Mutations in an antibody Fv modelled against a ClpX-type ZB domain protein

The starting design is an antibody Fv that sits across an acidic, loop-rich face of its target, a ClpX-type ZB domain-containing protein from a Deltaproteobacteria bacterium. All structures here are modelled, so every effect on binding is a prediction rather than a measurement.

Target: MSDIQEDWRLQGQEWLREELLRYEQYKPQKAGSEHDHCEFCWTRFRTVAKEGVATEGYVTPDRRWICESCYEDFKLLFDWILEI

Starting design: VH: EVQLVESGGGLVQPGGSLRLSCAASGLDIDETSMSWVRQAPGKGLEWVSVFYSGWGTNNADSVKGRFTISRDNSKNTLYLQMNSLRAEDTAVYYCARYRGSLGFIVWGQGTTVTVSS VL: DIQMTQSPSSLSASVGDRVTITCRASQSISVYLNWYQQKPGKAPKLLIYAASLLHSGVPSRFSGSGSGTDFTLTISSLQPEDFAIYYCQETDKRQDVLTFGPGTKVDIK

This is the structural model for those sequences.
């Protein structure tokens, strides 16, 4: 069994298989709203840079976010479709 | 150029069995998800079954327990084993490359299955 | 399960006309909606994915819009080769099924 199959970040995200992703600067869905989290590691996404915070990453058509490191770690497992 | 060529259709009695084949060229079927979609005469499209690359299979409720999707990577061929056939299974059966949110991006020409006494 | 409907079931129009076809989902599918074209005797072809994104090689006279439950496909200037049946399809993978709409037949006068 590979180390990736035992990764703590993988908790029932099978529905993300073969998802379409775009790389974007983070924008919350509502003005003045809260932050979002990476679907895998829960890293925060915000508009303002801070230690431990992402300001850009990969986003699904329904605006769910995936950080750059989780993208690189899982892109082959999920066979993601990158649209730029 | 990617091509999908279905075969194995024909006339079969209710309760009978058929195995459909889909020979692929220009892509490796072990590297993509593949699906069967059918269309009854004069009717719309109906998804039947999917073989997800690396994630298992799923069948529509209308065929669950009767149809089995499978593949032979050495022959680059997708299969649909159809058992306990019923008149309502009469349709053109298409093989298609499935790419998740992008949908069904490549289709074969179809093979006709007729279930009749 | 998600039910998909399309309107109208058929229409006739002249070359050059603007044509609009609608698709409705029984519950929100966000933007997870595709459009396909099927000509007589042929397999379907993908036109639009993610509600509004044009598939490679599809003429720019085709466009899609909508989100949630209501979606439209527009042909800005109908051409003779656009005689076909148009299907919408939900692609929300959380639903376990891949439901097509019933289709809209477009005839050229």
């Amino acid at each position: 069994m590979s180390d990736i199959q035992e990764d703590w970040r993988l908790q029932g995200q099978e529905w993300l298989r073969e998802e379409l992703l775009r790389y974007e600067q983070y924008k919350p869905q509502k003005a003045g709203s809260e932050h979002d989290h990476c679907e895998f590691c829960w890293t925060r996404f915000r508009t303002v840079a801070k230690e431990g915070v992402a300001t850009e990453g990969y986003v699904t058509p329904d605006r769910r976010w995936i950080c750059e490191s989780c993208y690189e770690d899982f892109k082959l497992l999920f066979d993601w479709i990158l649209e730029i | 150029e990617v091509q999908l060529v279905e075969s194995g259709g024909g006339l079969v009695q209710p309760g009978g069995s058929l195995r459909l084949s889909c020979a692929a060229s220009g892509l490796d079927i072990d590297e993509t998800s593949m699906s069967w979609v059918r269309q009854a005469p004069g009717k719309g499209l109906e998804w039947v079954s999917v073989f997800y690359s690396g994630w298992g299979t799923n069948n529509a409720d209308s065929v669950k327990g009767r149809f089995t999707i499978s593949r032979d990577n050495s022959k680059n061929t997708l299969y649909l084993q159809m058992n306990s056939l019923r008149a309502e299974d009469t349709a053109v059966y298409y093989c298609a490359r499935y790419r998740g949110s992008l949908g069904f991006i490549v289709w074969g020409q179809g093979t006709t299955v007729t279930v009749s006494s | 399960d998600i039910q998909m409907t399309q309107s109208p079931s058929s229409l006739s129009a002249s070359v050059g006309d603007r044509v609009t076809i609608t698709c409705r989902a029984s519950q929100s599918i966000s933007v997870y909606l595709n459009w396909y074209q099927q000509k007589p005797g042929k397999a379907p072809k993908l036109l639009i994915y993610a509600a509004s994104l044009l598939h490679s090689g599809v003429p720019s006279r085709f466009s899609g819009s909508g989100s949630g439950t209501d979606f439209t496909l527009t042909i800005s200037s109908l051409q003779p080769e656009d005689f076909a049946i148009y299907y919408c399809q939900e692609t929300d993978k959380r639903q376990d099924v891949l439901t097509f709409g019933p289709g809209t037949k477009v005839d050229i006068k």

Binder residues carry H: or L: for the heavy or light chain, and unprefixed residues belong to the target. Numbering is sequential along each chain rather than by an antibody scheme. The heavy chain holds Arg17, Glu18 and Asp79 and covers Leu77 and Phe78, while the light chain meets Trp15, Glu19, Pro61 and Asp62. Each step is compared with the baseline, the best design up to that point.

Step 1 makes H:G100V in CDR-H3, where the glycine grazes Glu18. The mutation is predicted to destabilize the complex. No reliable pose emerges, perhaps because the loop cannot accommodate a branched side chain here.

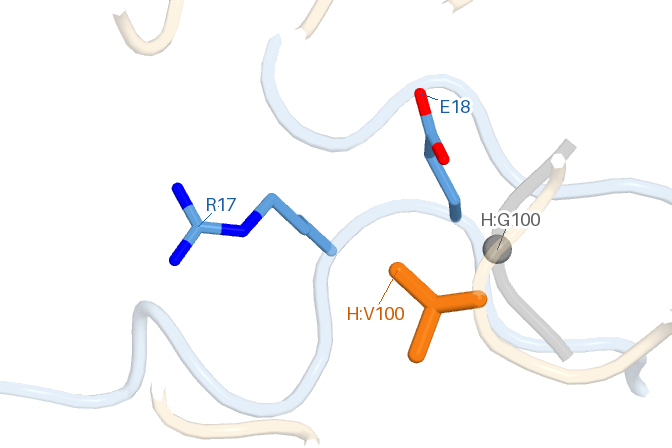
H:G100V near Arg17 and Glu18, with the old side chain gray, the new one orange and target residues blue. Only one of the repeated predictions is pictured each time, with dashes for its possible hydrogen bonds; the text follows the consensus of the predictions, so the two can differ.

Step 2 combines H:S33E + H:S101D + L:Y32F. H:Ser33 hydrogen-bonds to Glu18, H:Ser101 to Glu19 and the Glu18 backbone, and L:Tyr32 to Glu19 and Asp62. The set is predicted to be very harmful, and its placement is uncertain. Adding two acids and removing a hydroxyl probably suits this acidic surface poorly.

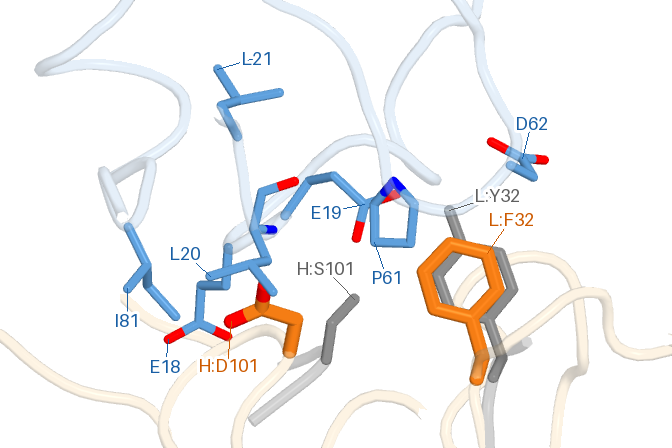
L:Y32F and H:S101D near Glu18, Glu19 and Asp62, with the variant laid onto the earlier pose.

Step 3 tests H:R99D + H:S101M + L:R94Y. Besides the serine's bonds, this touches the salt bridges of H:Arg99 with Glu18 and Asp79 and of L:Arg94 with Asp62. By the model, the variant is far less likely to bind. It has no dependable pose, and the lost charge pairing is a plausible cause.

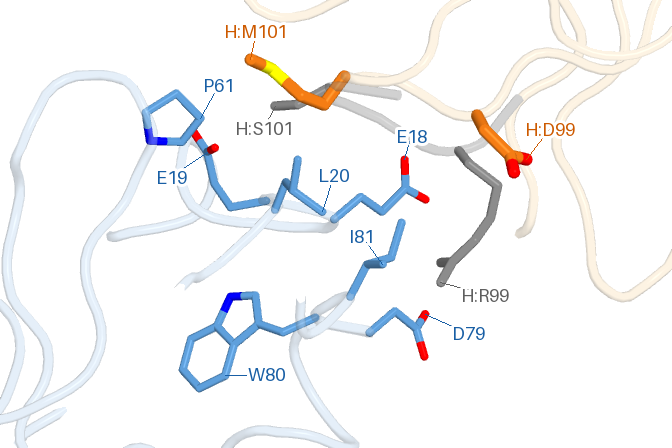
H:S101M and H:R99D near Glu18, Glu19 and Asp79.

Step 4 isolates H:S101M, replacing the hydroxyl beside Glu19. This is predicted to be harmful, though less so than step 3. The pose remains unresolved; methionine may be too long, and it cannot donate a side-chain hydrogen bond.

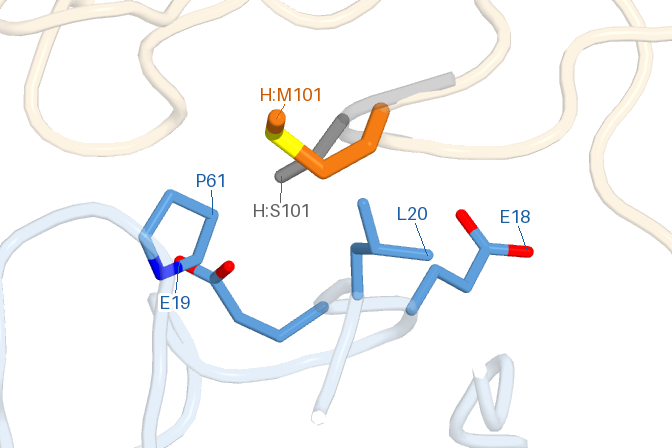
H:S101M near Glu18, Glu19 and Leu20.

Step 5 applies H:R99A + L:S30F + L:Y32D. The arginine pairs with Glu18 and Asp79, the serine brushes Asp62, and the tyrosine lies against Glu19, Pro61 and Asp62. Strong destabilization is predicted, with no trustworthy pose. Losing a positive charge while placing an acid among acids could account for it.

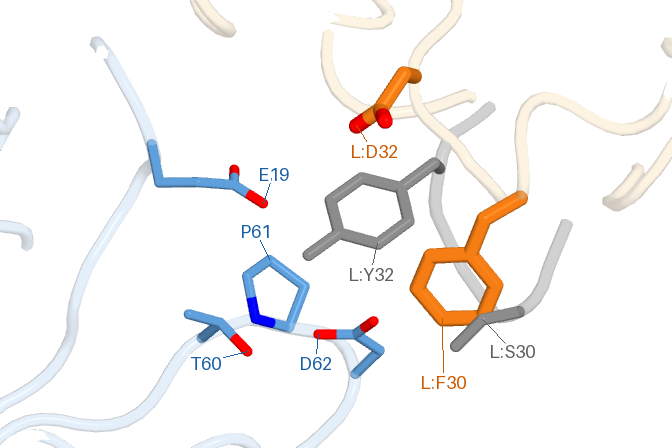
L:Y32D and L:S30F near Glu19, Pro61 and Asp62.

Step 6 makes H:Y98F + L:L53F + L:K93S. H:Tyr98 grazes Glu18, L:Leu53 lightly meets Leu20, Arg22 and Glu83, and L:Lys93 rests on Arg17 and pairs with Glu19. Binding becomes much less likely, by the model. Without a settled pose, the three effects cannot be separated.

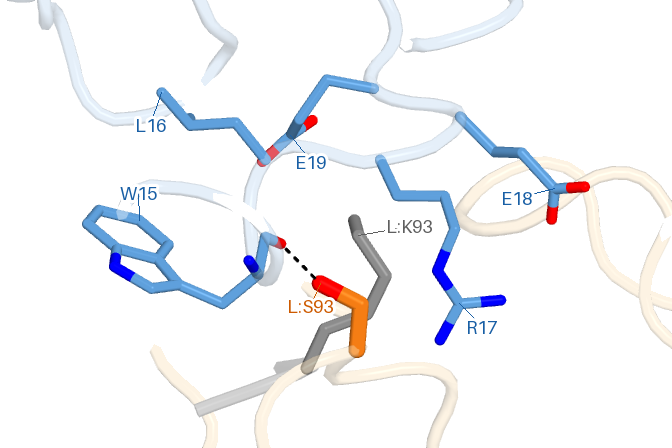
L:K93S near Trp15, Arg17 and Glu19.

Step 7 tries H:S101T at the serine that bonds to Glu18 and Glu19. It is predicted to stabilize the complex and becomes the baseline. Threonine keeps both bonds and adds contact with Leu20, although L:Tyr49 loses Glu83. Its methyl group probably fills a small space while the hydroxyl still serves Glu19, as methionine could not.

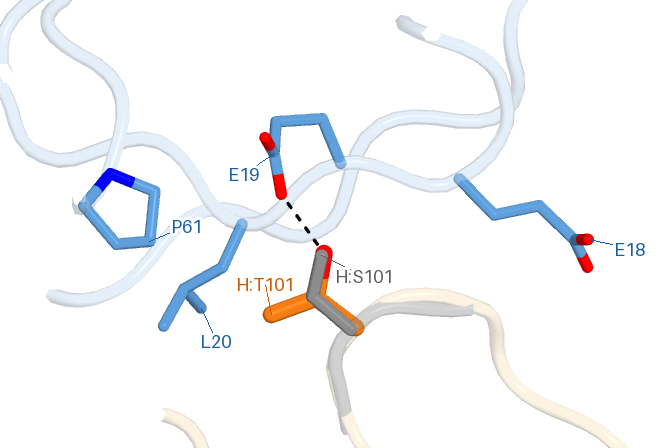
H:S101T near Glu18, Glu19 and Leu20.

Step 8 makes L:Y32W, replacing the ring that lies against Pro61 and bonds to Glu19 and Asp62. The mutation is predicted to be very harmful, and no convincing pose is found. Tryptophan is bulkier and, like the phenylalanine and aspartate tried here, lacks the phenolic hydroxyl that this site seems to need.

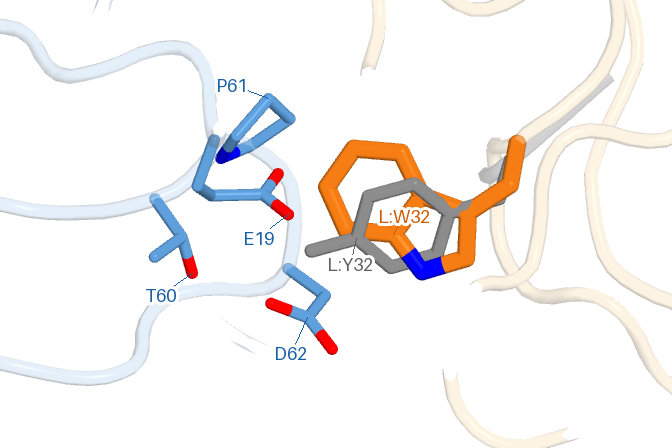
L:Y32W near Glu19, Pro61 and Asp62.

Step 9 combines H:G54N + H:W55F + L:V97Q. H:Gly54 and L:Val97 have no steady target contact, whereas H:Trp55 covers Glu14, Arg17, Leu77 and Phe78 and bonds to the Leu77 backbone. The set is predicted to be helpful and is carried forward. H:Phe55 covers the same residues without that bond, H:Asn54 bonds to the backbone of Leu76 and Leu77, and L:Gln97 stays off the target. The two CDR-H2 residues may now divide the polar and packing roles.

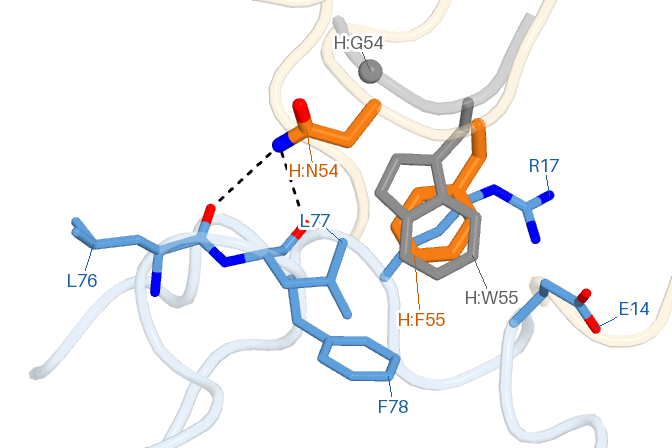
H:W55F and H:G54N near Arg17, Leu76, Leu77 and Phe78.

Step 10 tests H:Y52Q + H:S53R + L:K93S. The tyrosine lies against Arg17 and bonds to it, the serine skims Glu18 and Asp79, and the lysine spans Trp15, Arg17 and Glu19. The model makes this variant less likely to bind. H:Gln52 bonds to Arg17 and Glu18, H:Arg53 pairs with Asp79, and L:Ser93 bonds to Trp15 and Arg17. These gains may not repay the lost packing against Arg17 and the lost Glu19 salt bridge.

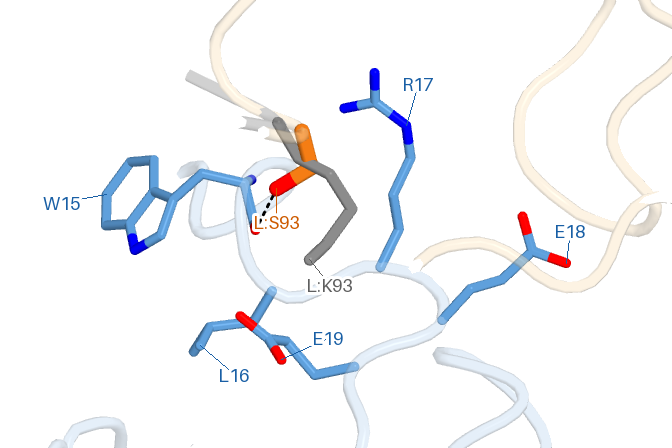
L:K93S near Trp15, Arg17 and Glu19.

Step 11 applies H:N54D + H:G100V + L:R94D. H:Asn54 bonds to Leu76 and Leu77, H:Gly100 now bonds through its backbone to Glu18, and L:Arg94 rests on Trp15 near Arg64. The set is predicted to destabilize the complex severely, leaving the pose in doubt. The valine is unfavorable alone in step 1, and two more acids probably add to the cost, despite removing a like charge beside Arg64.

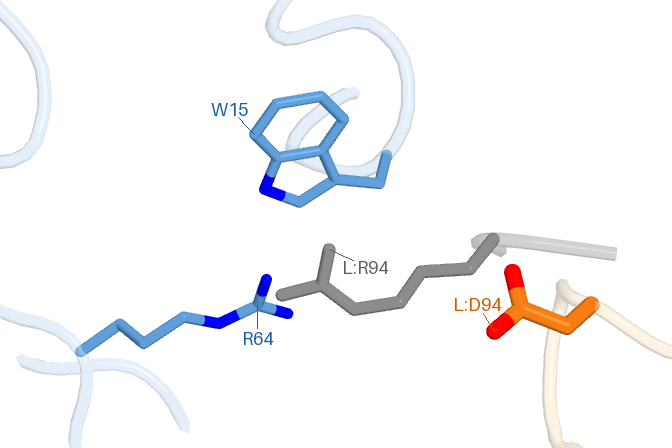
L:R94D near Trp15 and Arg64.

Step 12 makes H:E31R + H:Y52F + H:F55L. The glutamate grazes Asp79, the tyrosine holds Arg17, and the phenylalanine covers the patch around Leu77. The combination is predicted to be harmful. H:Arg31 and H:Leu55 make no steady contact, H:Phe52 only brushes Glu18, and H:Asn54 trades its backbone bonds for contact with Arg17. CDR-H2 appears to lose its seat.

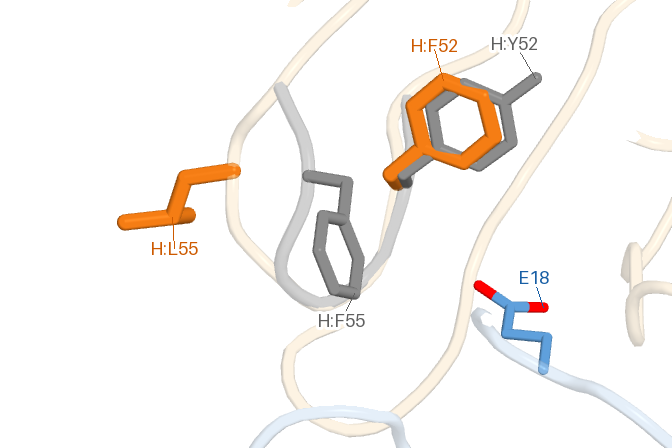
H:F55L and H:Y52F near Glu18, with the old binder laid onto the new pose.

Step 13 combines H:T32N + L:K93Q + L:L98Y. Only the lysine has steady target contacts, with Trp15, Arg17 and Glu19. By the model, the variant is more likely to bind, and it becomes the baseline. L:Gln93 lies against Trp15 and Arg17 and bonds to their backbone, L:Tyr98 bonds to Arg17, and H:Asn32 makes no steady contact. Elsewhere, L:Asp96 pairs with Arg17, H:Arg99 regains its Glu18 salt bridge and H:Thr101 bonds to the Leu20 backbone, while H:Leu102 leaves Ile81. A fuller network around Arg17 may outweigh the lost Glu19 salt bridge.

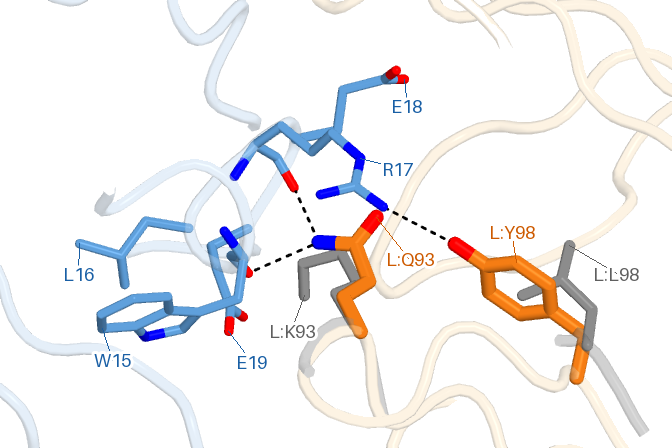
L:K93Q and L:L98Y near Trp15, Arg17 and Glu19.

Step 14 tests H:E31D + H:S53L + L:L53Y. The heavy-chain residues skim Asp79, the serine also Glu18, and the leucine grazes Leu20 and Glu83. The set is predicted to be harmless but no better, so the baseline stays. H:Asp31 remains marginal, H:Leu53 meets Asp79, and L:Tyr53 lies against Leu20 and bonds to Glu83. These peripheral contacts seem to add little.

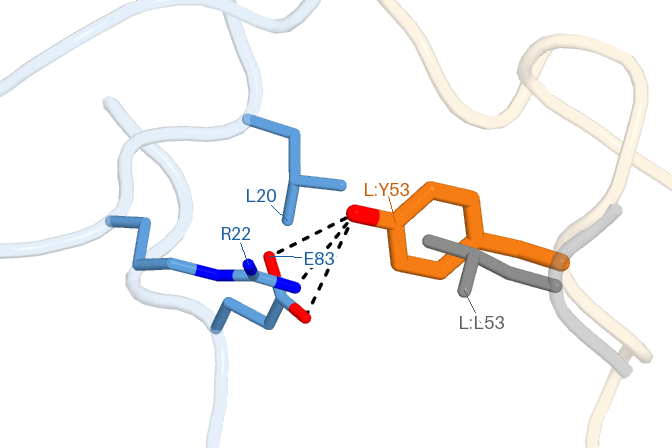
L:L53Y near Leu20, Arg22 and Glu83.

Step 15 makes H:Y98V at a residue that only brushes Glu18. It is predicted to destabilize the complex greatly. Valine keeps that slight contact, while H:Arg99 loses its Glu18 salt bridge and gains a bond to the Trp80 backbone. The contacts do not explain so large an effect; the tyrosine may support the shape of CDR-H3.

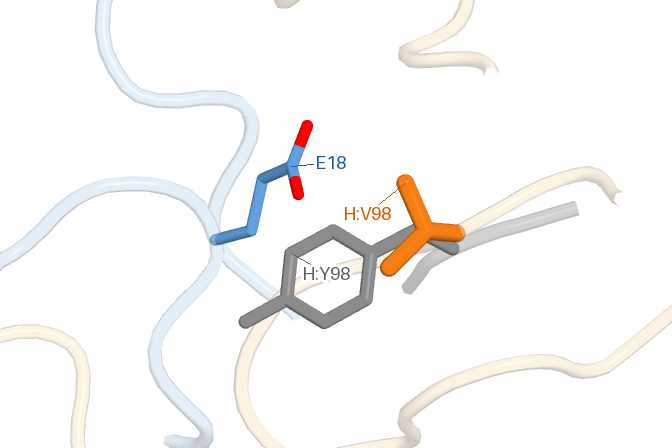
H:Y98V near Glu18.

Step 16 applies H:I29V + L:I29V + L:L53Y. Neither isoleucine steadily touches the target, and the leucine grazes Leu20 and Glu83. Predicted stability is essentially unchanged, and the mutations are not kept. The valines stay off the target, and L:Tyr53 repeats its step 14 contacts, again without evident benefit.

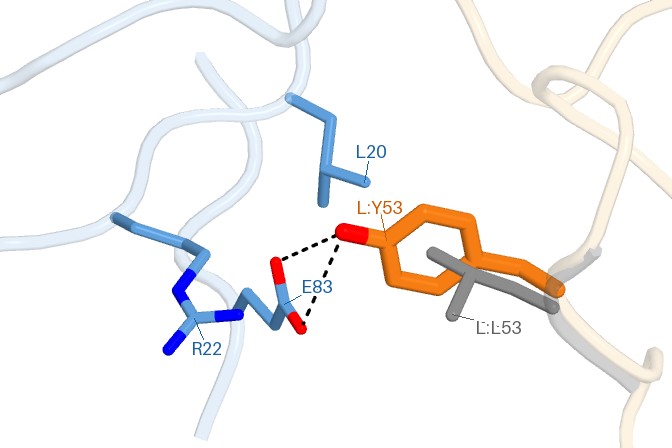
L:L53Y near Leu20, Arg22 and Glu83.

The best design is the step 13 baseline, carrying H:T32N + H:G54N + H:W55F + H:S101T + L:K93Q + L:V97Q + L:L98Y. By the model, it is far more likely to bind than the start, and its interface is predicted with confidence. Only H:S101T has a benefit shown in isolation.

Final design: VH: EVQLVESGGGLVQPGGSLRLSCAASGLDIDENSMSWVRQAPGKGLEWVSVFYSNFGTNNADSVKGRFTISRDNSKNTLYLQMNSLRAEDTAVYYCARYRGTLGFIVWGQGTTVTVSS VL: DIQMTQSPSSLSASVGDRVTITCRASQSISVYLNWYQQKPGKAPKLLIYAASLLHSGVPSRFSGSGSGTDFTLTISSLQPEDFAIYYCQETDQRQDQYTFGPGTKVDIK

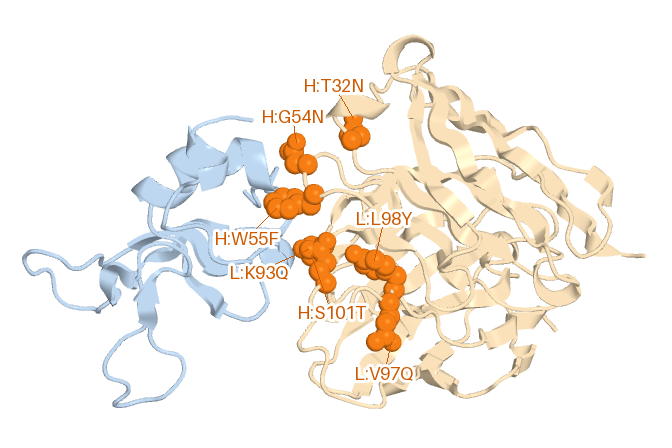
The final complex, with the target pale blue, the binder pale orange and side chains that differ from the start as orange spheres.

The predictions favor meeting the acidic Glu18, Glu19, Asp62 and Asp79 with positive charge and well-placed hydroxyls: H:Arg99, H:Ser33, H:Thr101 and L:Tyr32. Arg17 is best served by H:Tyr52, L:Gln93, L:Asp96 and L:Tyr98, which combine packing, hydrogen bonds and a salt bridge. The patch around Leu77 and Phe78 suits an aromatic ring at H:55 beside an amide at H:54 that reaches the target backbone. The predictions also favor keeping H:Gly100 and H:Tyr98, despite their slight contacts. They disfavor new acids facing the acidic loops, the loss of H:Arg99, and bulkier residues at H:101 or L:32, and they give little reward for extra contacts near Glu83.